Q: What is the target, and where does the binder sit?

A: It is UPF0102 protein LBMAG16_07290, from Actinomycetota. The site spans a helix, a stretch of beta strand and nearby loops. All structures and binding effects here are computed, not measured, and may be mistaken.

Q: The target sequence is: MARARWAEDLVAKFYEQSGYEIVARNWHCREGELDIVATFSSDAALTIVVIEVKARATTNFGSPFEAVTLAKQKKLRIATRKFLVVNPEVHGEIRFDVVAVLGTQLEVLENAF

The starting antibody Fv is: VH: QVQLVQSGAEVKKPGSSVKVSCKASGGSLSISVFSWVRQAPGQGLEWMGWIVLGFGRTNYAQKFQGRVIITADESSNTAYMELNSLKSEDTAVYYCAKNILIREKEPNRIIRIYLGIWGQGTMVTVSS VL: DIVLTQTPLSLPVSLGDQASISCRSSQSLLQSNGNTNLHWYLQKPGQSPKLLIYKVSNRFSGVPDRFSGSGSGTDFTLKISRVEAEDLGVYFCSQIDESDFITFGAGTKLELK

How do they meet?

A: Each chain is numbered sequentially; H: and L: mark the binder's heavy and light chains, and target residues have no prefix. CDR-H1 and CDR-H2 cover the helix from W6 to Q17. CDR-H3 pairs backbone to backbone with L106, V108 and E110, while the light chain hydrogen-bonds to T104, Q105 and E107.

Q: H:I31, in CDR-H1, rests against L10, K13 and F14, and its backbone hydrogen-bonds to Q17. Is H:I31V worth pursuing?

A: Yes, it is predicted to bind better, and it becomes the parent sequence. Valine keeps those contacts except L10, while H:I110 leaves F14. A smaller hydrophobic side chain may fit the helix more comfortably, though the contacts alone don't explain the gain.

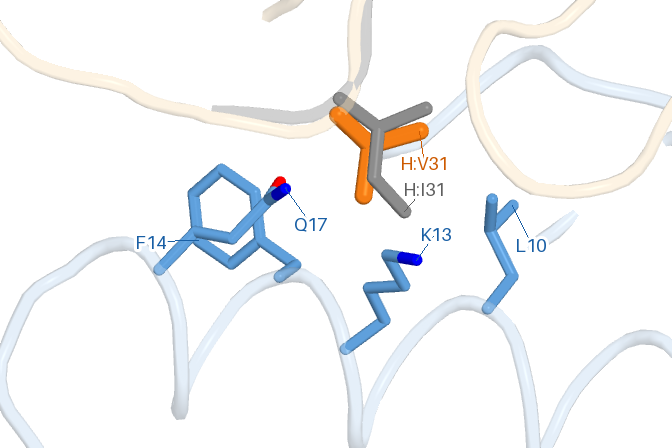
H:I31V beside L10, K13, F14 and Q17, with the old side chain gray, the new one orange and target residues blue. Here and below, any dashes link polar atoms that lie close in one sampled model; the description keeps to bonds found in a majority of the models.

Q: H:R103 in CDR-H3 forms a salt bridge with E110, and L:S32 in CDR-L1 grazes A57, T58, T59 and L102. Would H:R103T+L:S32F be a stronger or weaker candidate?

A: Weaker, the predictions suggest. The phenylalanine lies against T58 and T59 and makes a backbone hydrogen bond with G62, but the threonine has no lasting contact. Losing the charge pair may outweigh the new packing, although neither swap is tested alone.

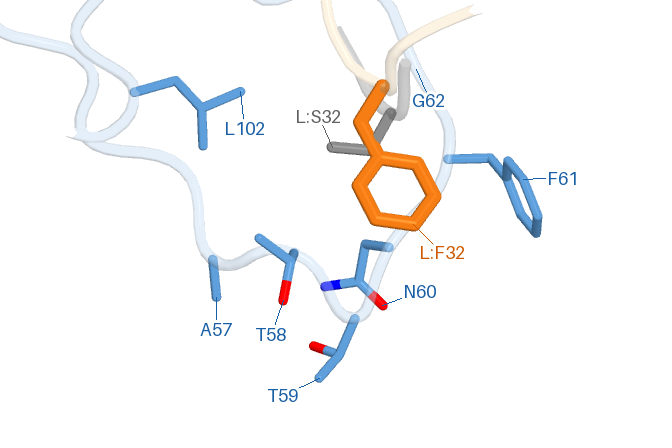
L:S32F near T58, T59, G62 and L102.

Q: H:S30 in CDR-H1 touches F14, and L:D100 in CDR-L3 hydrogen-bonds to T104 and Q105. Does H:S30Y+L:D100S bind more tightly than the parent sequence?

A: No, far less tightly, as modelled. Tyrosine still meets F14, but the serine only brushes G103 and T104. It is plausibly too short to replace aspartate's hydrogen bonds, though the bulky tyrosine could also contribute.

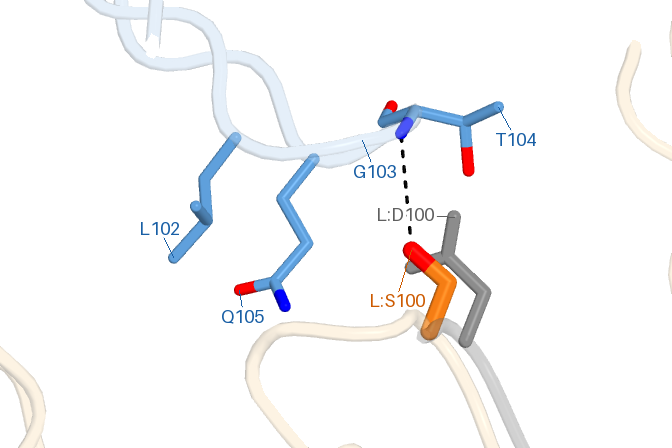
L:D100S beside G103, T104 and Q105.

Q: H:V31 sits against K13 and F14, with its backbone bonded to Q17. Could H:V31N boost binding?

A: No, it is expected to reduce binding sharply. The variant cannot be placed reliably on the target, so its contacts are unknown. A polar amide probably suits the F14 ring and the hydrocarbon stem of K13 poorly.

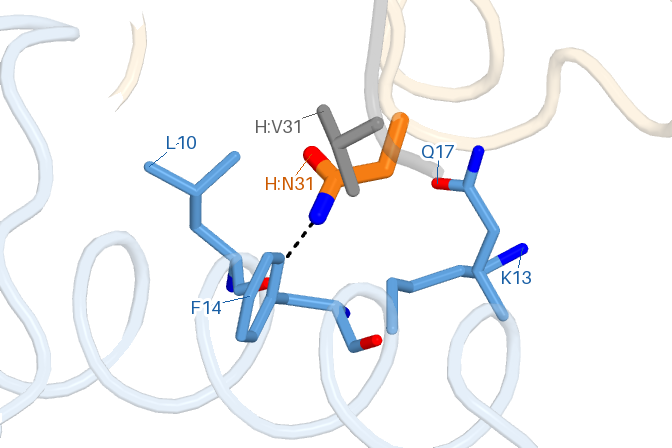
H:V31N with L10, K13, F14 and Q17.

Q: H:S32 in CDR-H1 has no persistent contact, while H:R57 in CDR-H2 leans on W6. Is H:S32L+H:R57T better, worse or a tie?

A: Much worse in the prediction, with no dependable bound arrangement. Arginine can lie along a tryptophan ring in a way that short threonine cannot, and leucine might crowd its own loop. Either could be responsible.

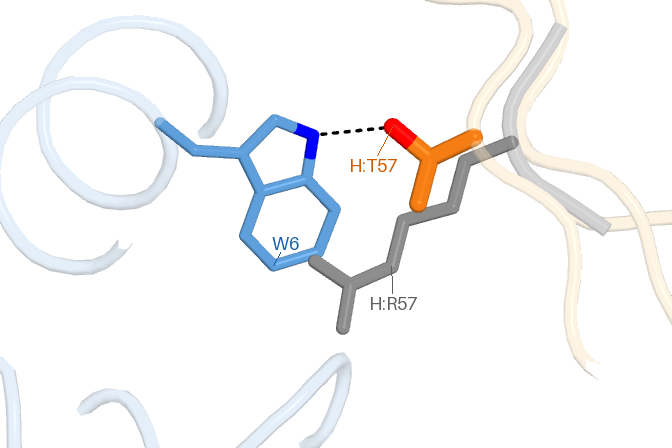
H:R57T with W6.

Q: H:N108 in CDR-H3 pairs its backbone with that of E110. If we make H:N108Y, do we lose affinity?

A: Yes, predicted affinity falls steeply. Yet the backbone bond survives, tyrosine adds packing against E110, and H:I110 regains F14. These contacts don't account for the loss.

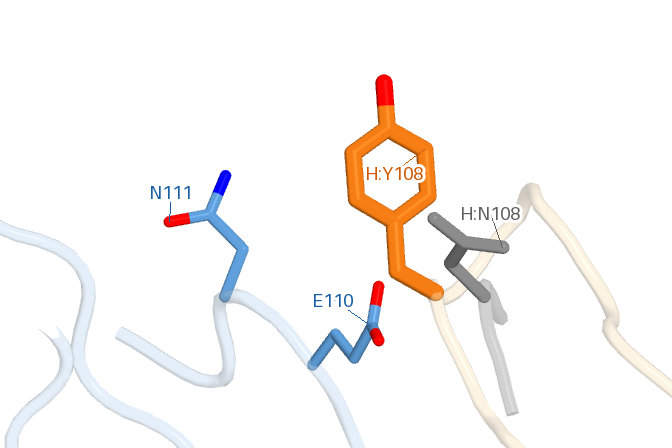
H:N108Y beside E110 and N111.

Q: H:V31 contacts K13, F14 and Q17, and L:N33 in CDR-L1 touches L102. Is H:V31F+L:N33V worth pursuing?

A: No, it is computed to bind worse. Phenylalanine meets L10, F14 and Q17 but gives up K13 and the hydrogen bond to Q17. L:V33 touches P64 instead of L102, and H:R109 leaves F65. The ring may be too large for this spot on the helix, but the swaps' effects can't be separated.

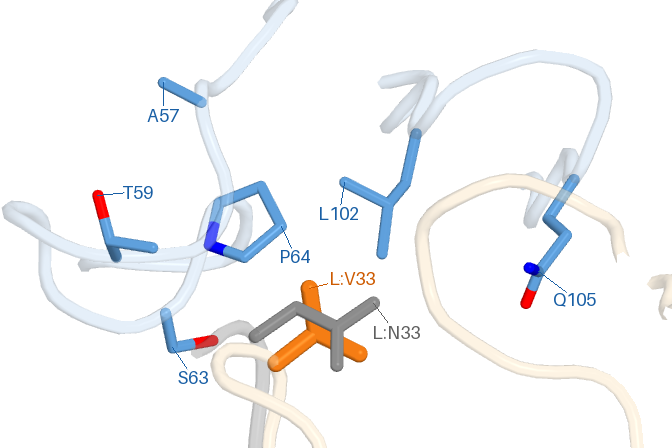
L:N33V near P64, L102 and Q105.

Q: In CDR-H2, H:G54 skims K13, and H:F55 nestles among W6, D9, L10 and K13. Would H:G54S+H:F55V be stronger or weaker?

A: Far weaker, by prediction, and its position on the target is uncertain. Valine probably cannot cover the helix as the ring does, and replacing glycine may also strain the loop.

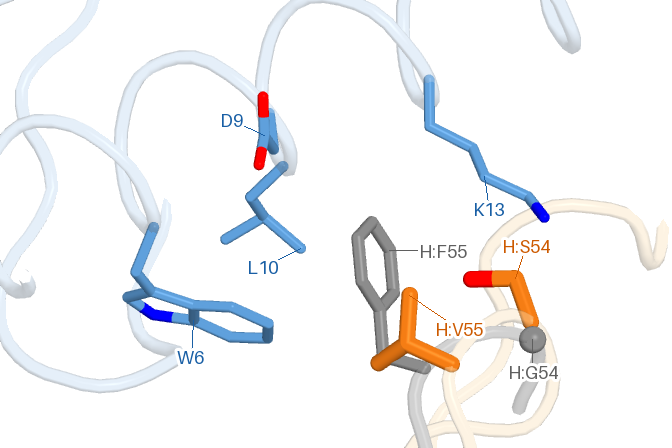
H:G54S+H:F55V laid onto the parent sequence's pose, beside W6, D9, L10 and K13.

Q: H:V52 in CDR-H2 touches W6, while L:F101 in CDR-L3 makes no consistent contact. Does H:V52L+L:F101L bind more tightly than the parent sequence?

A: Yes, more tightly in the model, and both swaps join H:I31V in the parent sequence. H:L52 still meets W6, and L:L101 stays off the target. The longer leucine may fit the tryptophan better, or the light-chain swap may adjust packing within the antibody; the contacts don't settle it.

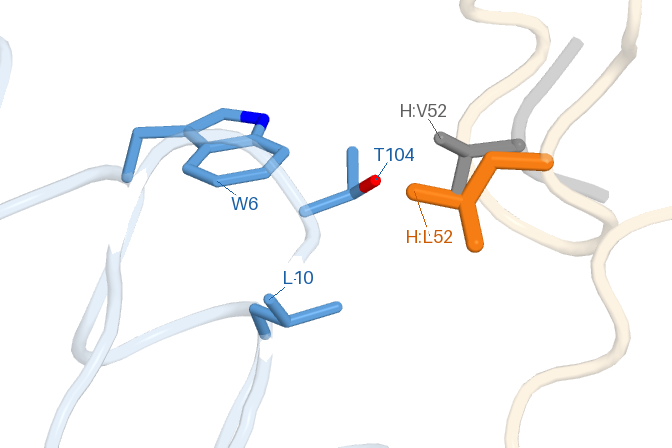
H:V52L near W6, L10 and T104.

Q: In CDR-H3, H:L101 lies against F14, and H:Y114 touches and hydrogen-bonds to T104. Could H:L101F+H:Y114F boost binding?

A: No, predicted binding stays about level, so the parent sequence stands. H:F101 keeps the F14 contact, while H:F114, lacking the hydroxyl, only grazes T104 and Q105. Elsewhere H:V31 reaches L10 and H:I110 reaches F14. The swaps may offset each other, or both may matter little.

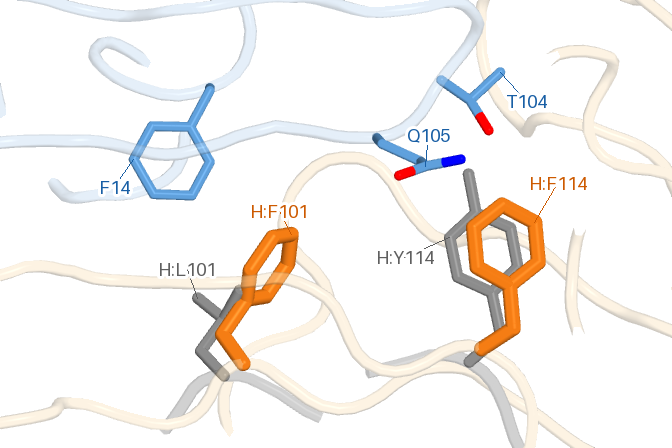
H:L101F+H:Y114F with F14, T104 and Q105.

Q: H:L101 contacts F14, and H:P107, in the same loop, rests on L109. Is H:L101F+H:P107G better, worse or a tie?

A: Better, as computed, and both swaps enter the parent sequence. Phenylalanine sits against F14, and glycine leaves L109 and just brushes E110. Neighbouring H:N108 gains packing and further hydrogen bonding with E110, and H:V31 reaches L10. Replacing rigid proline may let the loop settle along the target, though the aromatic pairing could help too.

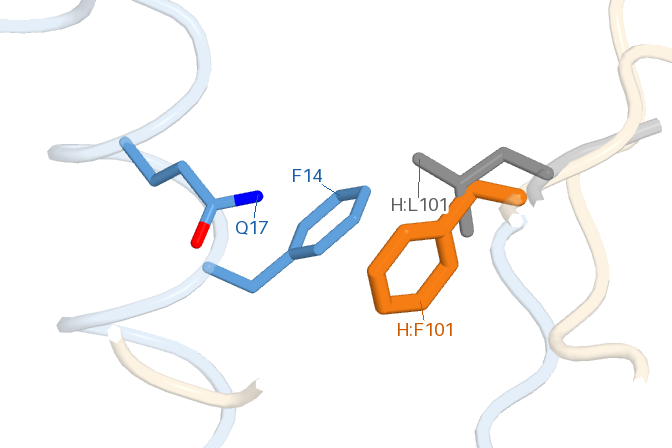
H:L101F beside F14 and Q17.

Q: H:Y114 now lies against T104 and Q105 and hydrogen-bonds to both. If we make H:Y114F alone, do we lose affinity?

A: No, modelled affinity is roughly kept, and the parent sequence retains tyrosine. Phenylalanine makes only glancing contact, so the hydroxyl's bonds seem to add little, perhaps because water serves as well. This also hints that H:L101F is nearly neutral and H:P107G matters more, although no variant isolates either.

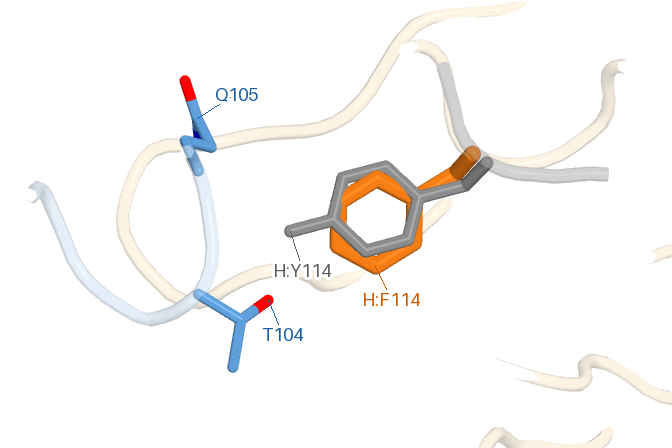
H:Y114F beside T104 and Q105.

Q: H:N99, at the base of CDR-H3, has no regular contact with the target. Is H:N99D worth pursuing?

A: Not for binding, which is predicted to be about unchanged, so it isn't kept. Aspartate also stays clear of the target, though H:S28 now touches Q17. The added charge is probably too remote to matter.

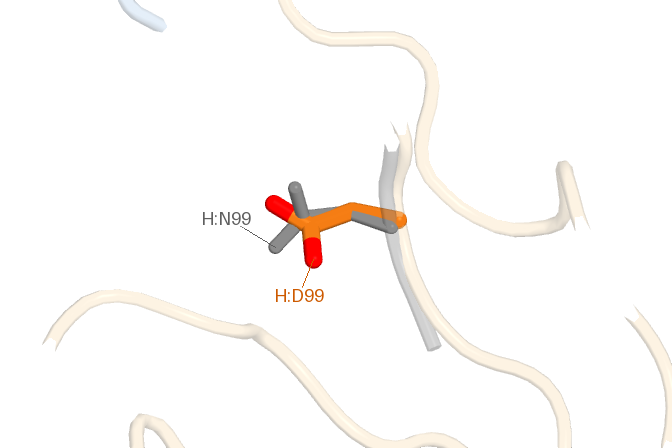
H:N99D, with no target residue close enough to be drawn.

Q: H:F101 meets F14, and L:E98 in CDR-L3 lies across F61 and L102. Would H:F101I+L:E98D be stronger or weaker?

A: Weaker, according to the model. Isoleucine keeps F14, but aspartate holds only L102, and H:V31 loses L10. New packing appears elsewhere, on E110, L102 and Q105, without making up the difference. Aspartate may be too short to reach F61, or beta-branched isoleucine may fit less well than leucine or phenylalanine.

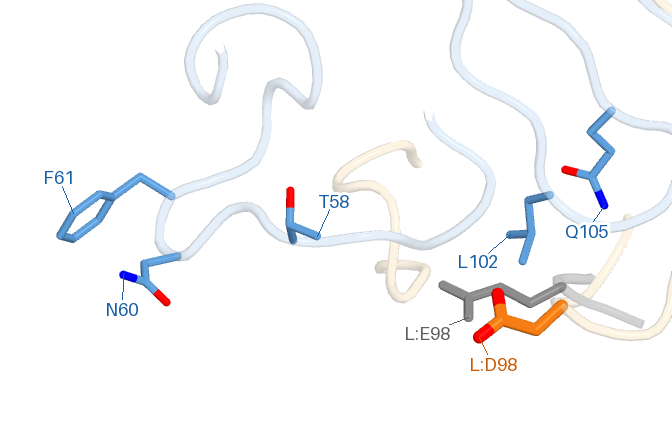
L:E98D near F61, L102 and Q105.

Q: Which design comes out best overall?

A: The one carrying H:I31V+H:V52L+H:L101F+H:P107G+L:F101L. It is predicted to bind far better than the start, with a confidently modelled interface.

Its sequence is: VH: QVQLVQSGAEVKKPGSSVKVSCKASGGSLSVSVFSWVRQAPGQGLEWMGWILLGFGRTNYAQKFQGRVIITADESSNTAYMELNSLKSEDTAVYYCAKNIFIREKEGNRIIRIYLGIWGQGTMVTVSS VL: DIVLTQTPLSLPVSLGDQASISCRSSQSLLQSNGNTNLHWYLQKPGQSPKLLIYKVSNRFSGVPDRFSGSGSGTDFTLKISRVEAEDLGVYFCSQIDESDLITFGAGTKLELK

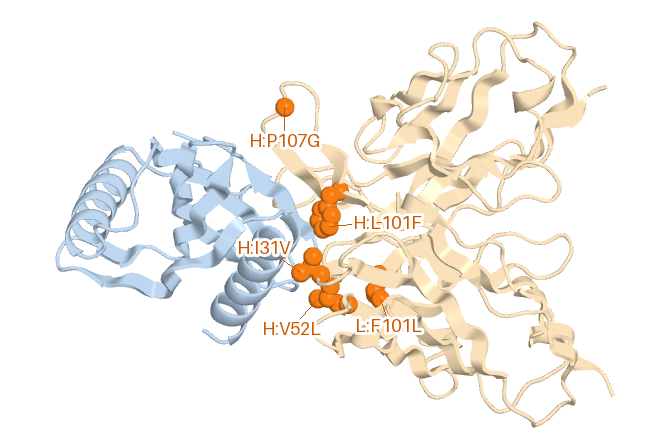
The whole final complex, with the target pale blue, the binder pale orange and side chains that differ from the start as orange spheres.

Q: What does this target want from a binder?

A: On the helix, the predictions favor well-fitted hydrophobic side chains: compact H:V31 against L10, K13 and F14, H:L52 against W6, aromatic H:F55 between W6 and K13, and phenylalanine or leucine at H:101 against F14. Long H:R57 also covers W6.

Along the strand, they favor backbone pairing through H:N108, H:I110 and H:R112, with flexible H:G107 alongside and positive H:R103 facing E110. The light chain's acidic L:E98 reaches F61 and L102, and L:D100 hydrogen-bonds to T104. H:114 tolerates tyrosine or phenylalanine, and H:99 asparagine or aspartate.

The clearest things to avoid are asparagine at H:31 and tyrosine at H:108. Paired swaps also argue, less directly, against a large ring at H:31 and against shortening H:F55, H:R57, H:R103, L:E98 or L:D100.